The target is a BPL/LPL catalytic domain-containing protein from Planctomycetia.

Target sequence: MDRSNGLEIDTILLIEDEPTTGAWNMAVDDALLETPLTPGTAVLRLYRWSPACLSLGYFQSVQQRLSHLDSRELECVRRTSGGGAILHDQELTYSFIFSSDGLNATQIHALYDVFHDSLIRVLREMGIQATKCQNPTVIPAKEKPFLCFLRRSAGDVLLDDYKIVGSAQRRSREQVLQHGSILLQQSQWASELPGIFELSQVDLTSLQWVGNWLDLLNQEFHCKLSSYSLSHGQLKSAHKTESKKFLNPDWTNKR

Starting minibinder: FSLTVDYDLLDEEQRDEFQDGVDWFEENGLDNDQDIEQLFDWIEDFAEKVREKTGIDVEIIVDF

Predicted complex (target, then binder):
């Protein structure tokens, strides 16, 4: 089997978290990114958000959120990854932390397709005809929608011309965090964004489909899954980052 | 790659903001068309912020 991504791992360390705050979710992902991986491993974290939270991309102005009236009262975090704002509510979020050591840029980028293709495949097995975005129209920066899920990039997962999965990467040292959101159903805080339920009438919020998705990922990597929890050091790092960064208005409002 | 702007046209806060963006892209790389689009989006937004604050149109030059 030919793998364009080049990632050689034996084990995915799986974290399945209960829904929690946006500040904590971002802090855990940051702690995982900043912790050196054991050779032969990657981390996959699956989580949801409660309460609903607006995340801003690294470069977005905090003042831009004022244009999105429905979400203006929600808690807000600034991501370390770029892109547009995401309304986190009725979604499953994944984060995948892997070593970039020994990988070139093309191989690192191929990880987007690994996750998006596996999601398209599991959705199609359930009769949901998702596709991958190709040749999106280039829009000037000032004309781009505030919400990331109203934007289009090549490789985004679409259903009936609506984006239902989007991902971004953040690199730190020789490790990469790739994270993405899967819109399971519409949020009242962003009613302009239908989810899979509105588009297909299939309710995925029970997450019973996730096991089949993980099987496809394990097949792709030729690896095994092992349950994992944050170490004491990772928890300490996450608590520190949460208080100094993601709960800190100076970070959120830095632009 | 490299980014060039006339720093004499920027105030201290703007210089810090420009360098923060340069540092982010140096760490994250410009590996594909999506990364390049993000870079030009940021450049466009930065230049507009400078113009709104000072009335000066700055040019940012990208060398690959």

Every structure and binding outcome here is a computer model's prediction, not a measurement.

Our first variant is F25I/D41Y/D45V. In the starting binder, Phe25 rests against target Phe59, Asp41 meets target Ala141 and forms a salt bridge with Lys144, and Asp45 grazes target Ala141 and Lys142. Do these substitutions make a better binder?

Prediction: No, a far worse one. The model cannot place it on the target with confidence. Losing an aromatic contact and a charge pair could explain this, though the three effects can't be separated. The starting design remains the template, the best design so far, on which each variant is built.

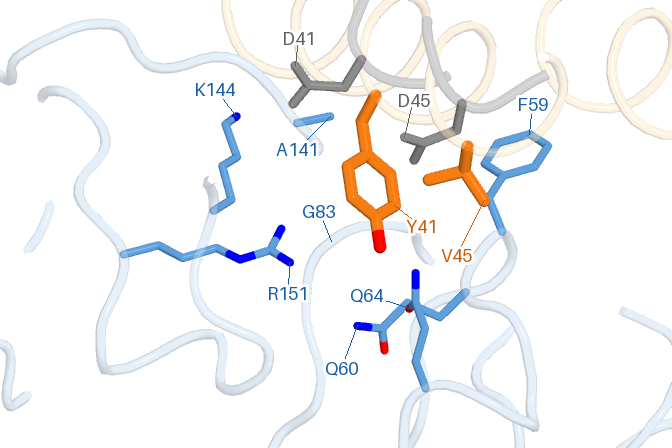
D41Y and D45V near target Phe59, Ala141 and Lys144, with old side chains in gray, new ones in orange and target residues in blue. In every panel, a dashed line is a polar contact in that particular model; a bond that most other predictions lack is treated as absent in the text.

Binder Asp20 hydrogen-bonds to target Tyr58 and pairs with Arg255. Trp24 nestles among the target's Tyr58, Phe59, Ser81 and Arg170, bonding to the Thr80 backbone, while Asp31 touches target Ala105 and pairs with Arg171. Is binding lower or higher after D20L/W24A/D31L?

Prediction: Much lower, with no dependable bound structure. Leucine cannot form salt bridges and alanine fills little of a tryptophan's space, so several anchors probably disappear together.

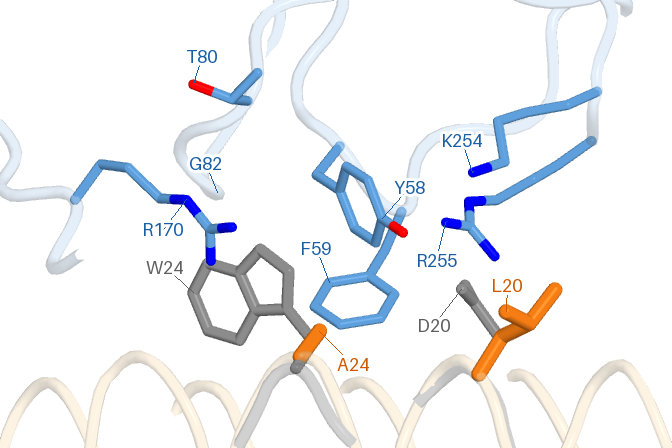
W24A and D20L laid onto the template's pose, near target Tyr58, Phe59 and Arg255.

D31H/D41A replaces the binder aspartates that pair with target Arg171 and Lys144. How does it look for binding?

Prediction: Poor; binding deteriorates sharply. His31 still touches target Ala105 and hydrogen-bonds to Arg171, but Ala41 only brushes target Ala141, and binder Glu44 lets go of that residue. Both salt bridges are gone, which is the likeliest cause.

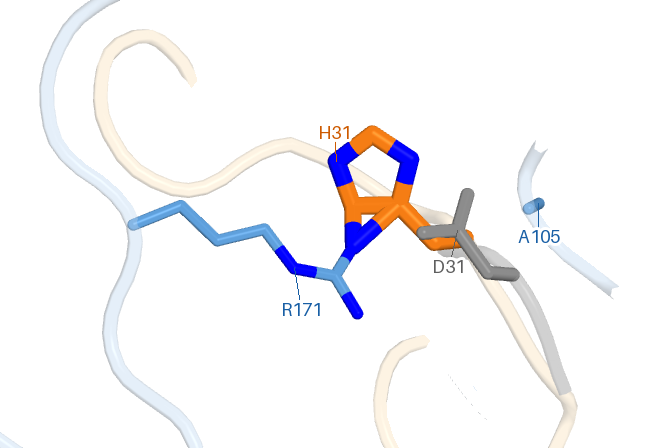
D31H beside target Ala105 and Arg171.

D20E/W24Y lengthens the acid that meets target Tyr58 and Arg255, and shrinks the ring lying against target Tyr58, Phe59, Ser81 and Arg170. Is the result a better binder, a worse one, or equivalent?

Prediction: A worse binder. Glu20 keeps its polar contacts and adds target Lys254, but no longer packs against Tyr58. Tyr24 gains a bond to the target's Gly82 backbone and loses Ser81, while binder Gln38 releases target Gly83. Looser packing may outweigh the new polar contacts.

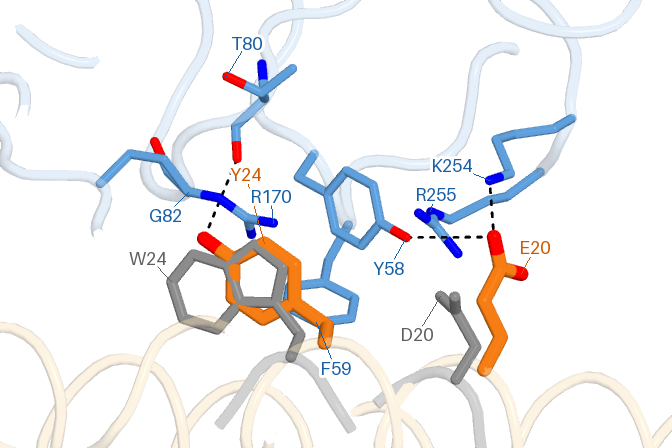
W24Y and D20E among target Tyr58, Phe59, Gly82, Lys254 and Arg255.

Binder Trp24 and Glu44 each hydrogen-bond to the target's backbone, at Thr80 and Ala141 respectively. Does W24F/E44A improve the binder?

Prediction: No, it makes it worse. Phe24 keeps only target Tyr58 and Phe59, and Ala44 makes no lasting contact. Neither new side chain can hydrogen-bond, which plausibly contributes, as does their smaller size.

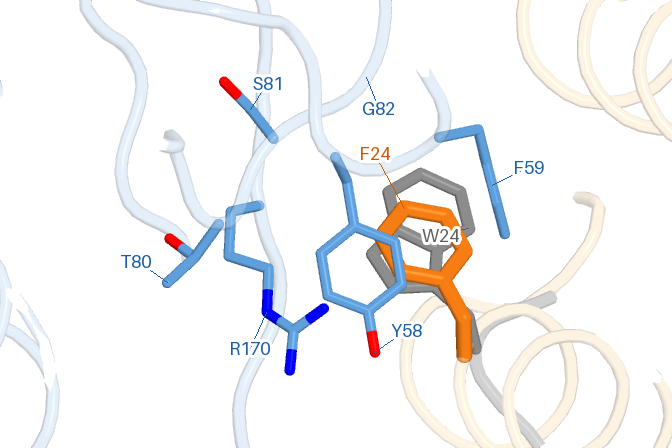
W24F with target Tyr58, Phe59, Thr80 and Arg170.

In the template, Glu17 skims target Arg255, Glu27 pairs with target Arg170, and Gln38 bonds to the backbone of target Gly83. Is binding lower or higher after E17D/E27Q/Q38E?

Prediction: Higher. Asp17 forms a salt bridge with target Arg255, and Gln27 trades its charge pair for a bond to the target's Arg171 backbone. Glu38 holds on to target Gly83 and also settles against Gly82. The gain may come from positions 17 and 38, though neither is tested alone. This variant becomes the template.

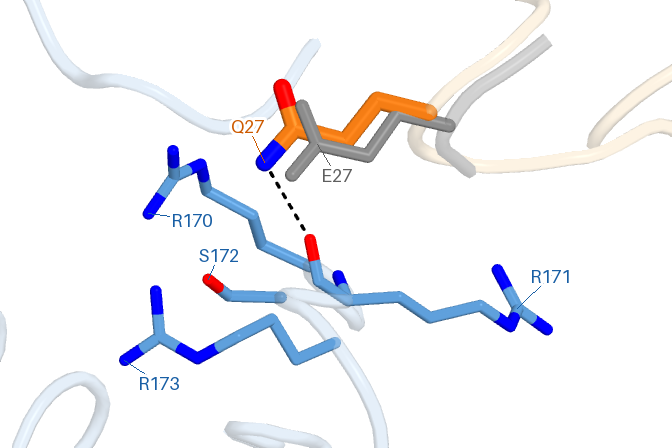
E27Q beside target Arg170, Arg171 and Ser172.

G21A/W42Y changes two binder residues around target Phe59: Gly21 hardly reaches it, while Trp42 leans on it. How does this pair look for binding?

Prediction: Promising; binding improves. Ala21 lightly touches target Phe59 and Arg255, and Tyr42 keeps the Phe59 contact. Binder Trp24 and Gln27 gain contacts with target Arg170, as Gln27 leaves the Arg171 backbone. Alanine favors a helix more than glycine does and may steady the binder's first helix, but the tyrosine could also contribute. Both substitutions join the template.

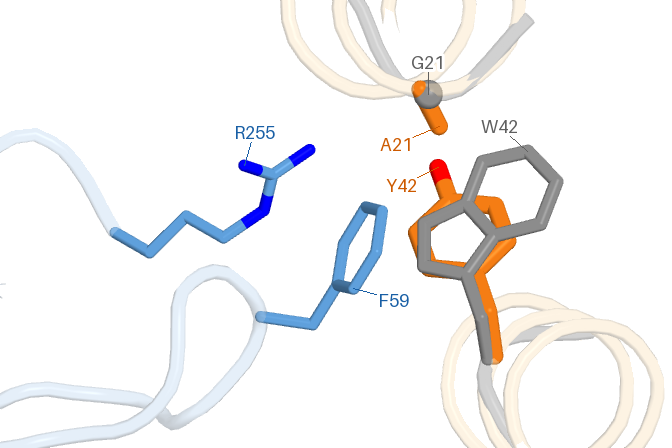
W42Y and G21A near target Phe59 and Arg255.

Binder Asp20 now pairs with target Lys254 and Arg255, Trp24 sits against target Tyr58 and Phe59, and Asn32, in the loop between the helices, touches target His109. Is D20K/W24Y/N32S better, worse or equivalent?

Prediction: A far worse binder, for which the model finds no convincing placement. Lys20 would bring a positive charge up to two positive target residues, so repulsion is a reasonable suspect among the three changes.

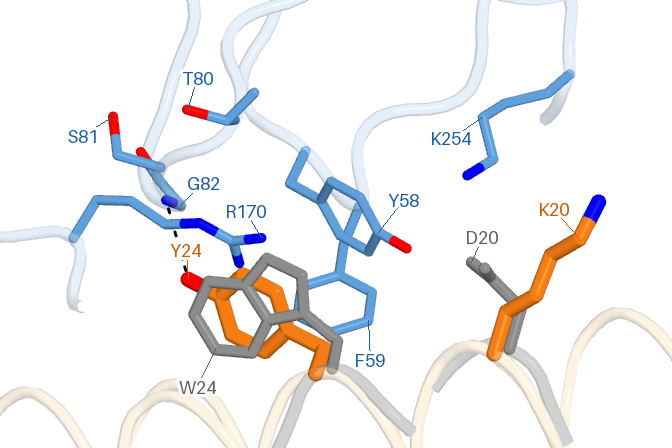
W24Y and D20K with target Tyr58, Phe59, Arg170 and Lys254.

N32K/Y42A alters the binder's asparagine against target His109 and its tyrosine against target Phe59. Does it make a better binder?

Prediction: No, a much worse one. Lys32 keeps target His109 and adds a hydrogen bond to Tyr112, and Ala42 still reaches target Phe59, but binder Trp24 and Gln27 lose target Arg170. The missing ring may be costly, or the lysine may sit poorly in a loop that faces target Arg171.

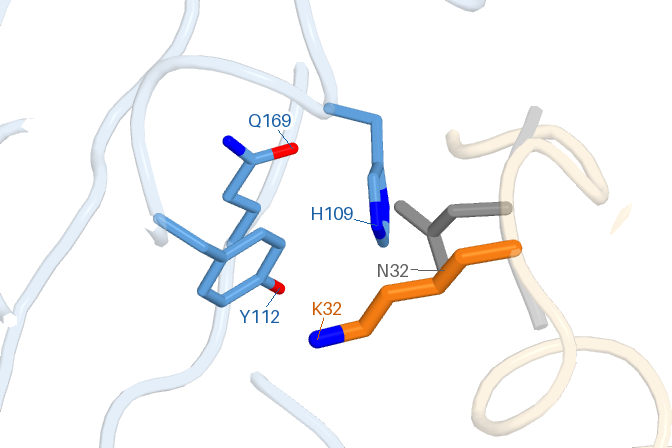
N32K near target His109, Tyr112 and Gln169.

Binder Trp24 fills the space by target Tyr58, Phe59 and Ser81, while Glu37, on the second helix, pairs with target Lys144. Is binding lower or higher after W24N/E37L?

Prediction: Far lower, and the bound arrangement is too uncertain to read contacts from. A small polar asparagine presumably cannot replace the broad ring, and leucine offers the lysine no opposite charge.

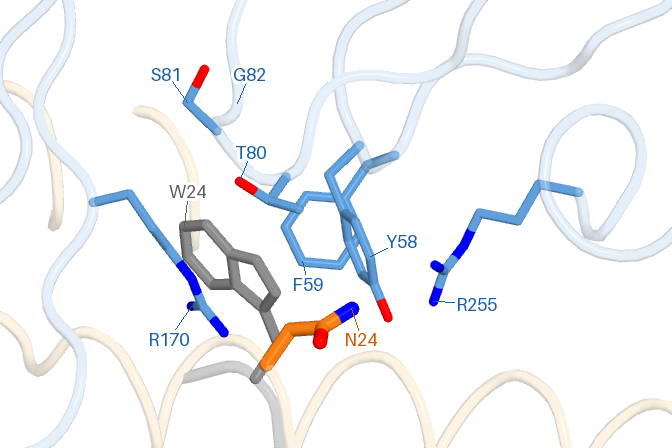
W24N laid onto the template's pose, among target Tyr58, Phe59, Ser81 and Arg170.

Q27E/E38Q restores two starting residues. The template's Gln27 hydrogen-bonds to target Arg170 and Ser172, and its Glu38 touches target Phe59 and Gly82 while bonding to Gly83. How does the reversal look for binding?

Prediction: Unremarkable, with binding about unchanged. Glu27 regains the salt bridge to target Arg170 but sits near the target's Glu34, whose like charge may offset the benefit. Gln38 keeps target Phe59 and Gly83. This hints that Asp17 mattered in the earlier gain. The template keeps Gln27 and Glu38.

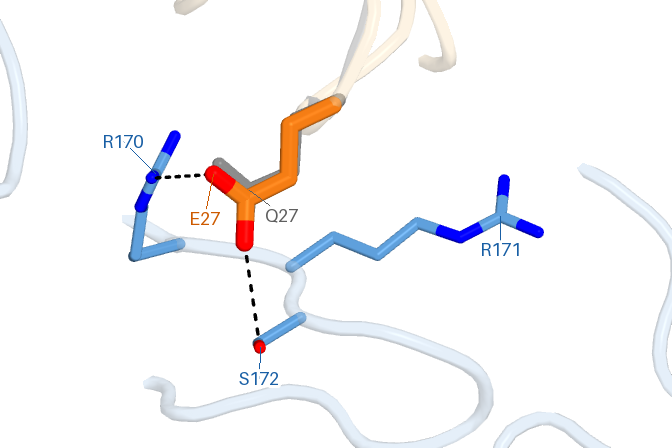
Q27E beside target Arg170, Arg171 and Ser172.

Binder Asp41 lies against target Ala141 and pairs with Lys144, while Asp45 only just reaches target Ala141 and Lys142. Does D41L/D45W give a better, worse or equivalent binder?

Prediction: A much worse binder. Leu41 retains only target Ala141. Trp45 finds target Arg255 and binder Glu44 pairs with target Lys142, but the first helix loses some packing against target Tyr58 and Arg170. The new contacts apparently cannot make up for these losses, including the salt bridge at position 41.

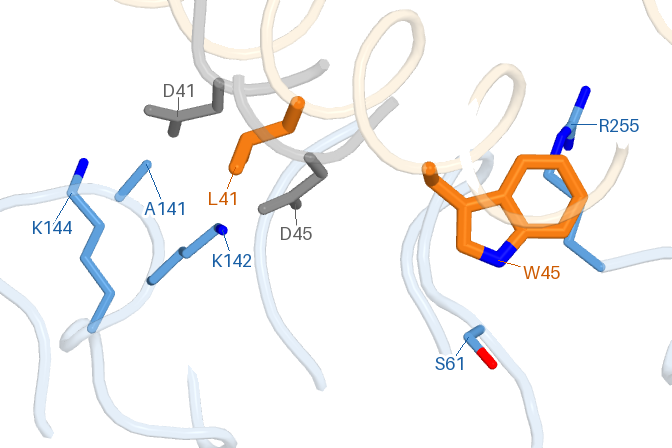
D41L and D45W near target Ala141, Lys142, Lys144 and Arg255.

A21G/D41N removes a binder methyl group that brushes target Phe59 and Arg255, and neutralizes the aspartate paired with target Lys144. Does it improve the binder?

Prediction: No, it makes it far worse. Gly21 keeps the same faint contacts, and Asn41 still rests against target Ala141 and Lys144, but without the salt bridge. Every replacement of Asp41 so far accompanies a large drop, which points to its charge, although a more flexible first helix could share the blame here.

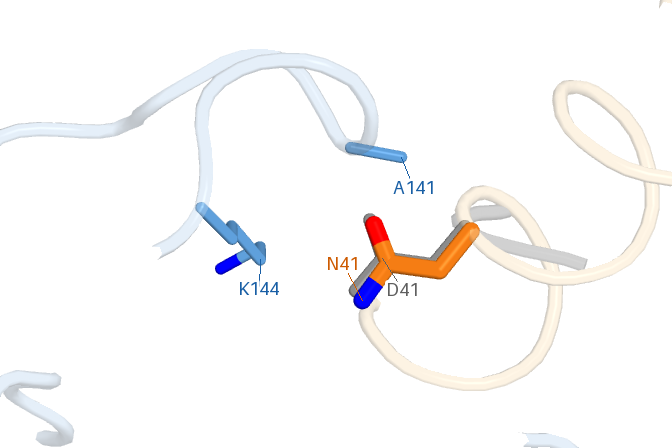
D41N with target Ala141 and Lys144.

The template's Asn32 touches target His109, and its Glu38 reaches target Phe59, Gly82 and Gly83. Is binding lower or higher after N32E/E38D?

Prediction: Much lower. Glu32 adds a hydrogen bond to target Tyr112 and a salt bridge to Arg171, yet the shorter Asp38 keeps only the bond to target Gly83. Binder Trp24 and Gln27 also stop packing against target Arg170, and binder Gln34 loses its own bond to Tyr112. Position 38 may need the longer reach, or a long side chain at 32, of either charge, may disturb its neighbors.

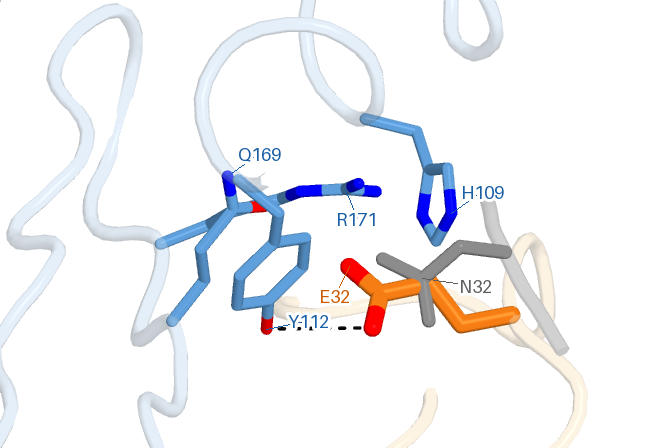
N32E among target His109, Tyr112, Gln169 and Arg171.

W24Y/Q27E/Y42F swaps two binder rings that contact target Phe59, along with the glutamine bonded to target Arg170 and Ser172. How does it look for binding?

Prediction: Unremarkable; binding stays essentially level. Tyr24 lies against target Tyr58, Phe59 and Arg170 without the Thr80 bond, and Phe42 keeps Phe59. Glu27 again pairs with target Arg170, close to target Glu34. These aromatic swaps seem tolerable in this combination, but none of the substitutions is carried forward.

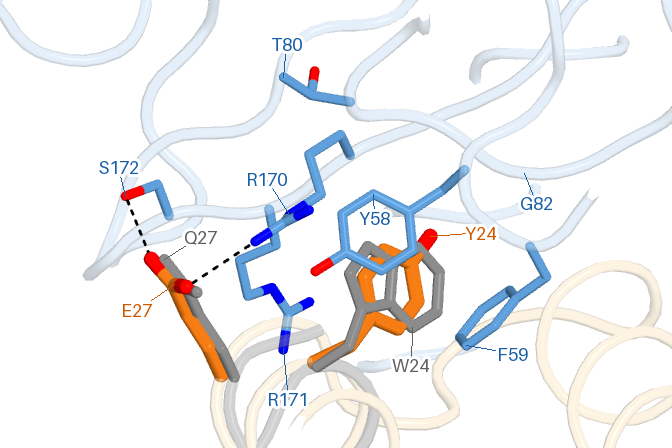
W24Y and Q27E near target Tyr58, Phe59, Arg170 and Ser172.

Binder Glu26, on the first helix, and Asp35, on the second, have no consistent contact with the target. Is E26K/D35M a better binder, a worse one, or equivalent?

Prediction: A better binder. Lys26 still has no regular partner and Met35 merely grazes target Gln169. Binder Asn28 gains a backbone hydrogen bond to target Arg171, while Trp24 loses target Arg170. These contacts don't readily explain the gain. Both substitutions enter the template.

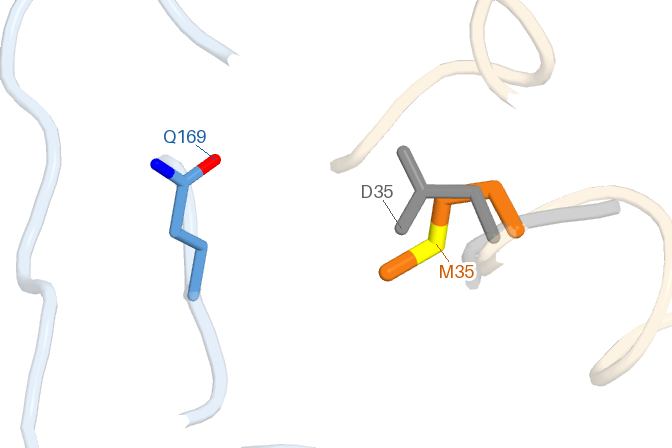
D35M beside target Gln169.

In this template, Asp20 holds target Tyr58, Lys254 and Arg255, Trp24 contacts target Tyr58, Phe59 and Thr80 through Gly82, and Gln27 bonds to target Arg170 and Arg171. Does D20E/W24Y/Q27E make a better binder?

Prediction: No, a far worse one. Glu20 keeps its salt bridges but loses target Tyr58, Tyr24 bonds to target Gly82 in place of Thr80, and Glu27 pairs with target Arg170. Binder Asp17 also loses a backbone bond to target Arg255. Since W24Y and Q27E were tolerated together in another background, the longer acid at 20 is the leading suspect.

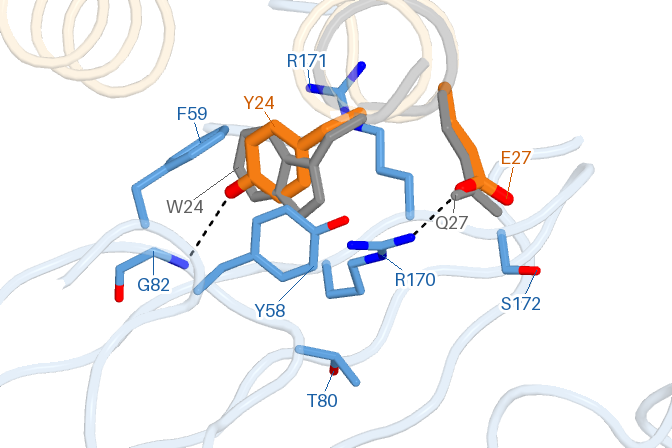
W24Y and Q27E with target Tyr58, Phe59, Gly82, Arg170 and Arg171.

The best design overall carries E17D/G21A/E26K/E27Q/D35M/Q38E/W42Y. It is predicted to bind far better than the start, with a confidently modelled interface.

Final sequence: FSLTVDYDLLDEEQRDDFQDAVDWFKQNGLDNDQMIEELFDYIEDFAEKVREKTGIDVEIIVDF

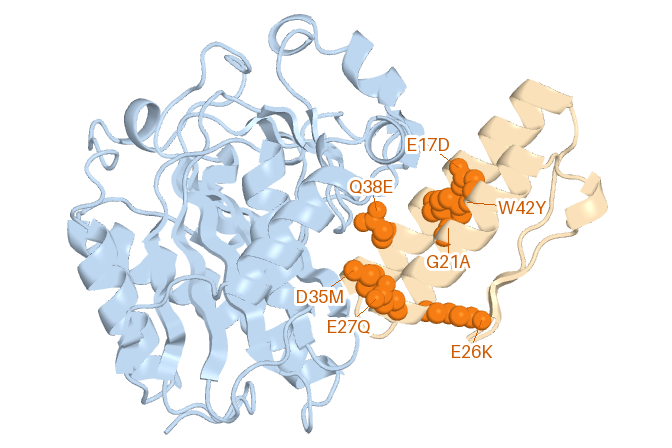
The whole final complex, with the target in pale blue, the binder in pale orange and side chains that differ from the start as orange spheres.

So what does this target want? The predictions favor an aromatic cluster around its Phe59, built from binder Trp24, Phe25 and Tyr42, with Ala21 alongside. They also favor acids facing the target's positive residues: Asp17 toward Arg255, Asp20 toward Lys254 and Arg255, Asp31 toward Arg171, and Glu37 and Asp41 toward Lys144.

Polar side chains complete the modelled fit. Binder Gln27, Asn28, Glu38 and Glu44 bond to the target's backbone, while Asn32 and Gln34 meet the target helix bearing His109 and Tyr112. Binder Lys26 and Met35 help as a pair, for unclear reasons.

Because substitutions always come in groups, the warnings are inferences. The predictions favor keeping the charge at binder positions 31 and 41, aspartate at 20, asparagine at 32 and the full side-chain length at 38. They argue against small residues at 24 or 42, and against trading a salt bridge for a hydrophobic side chain.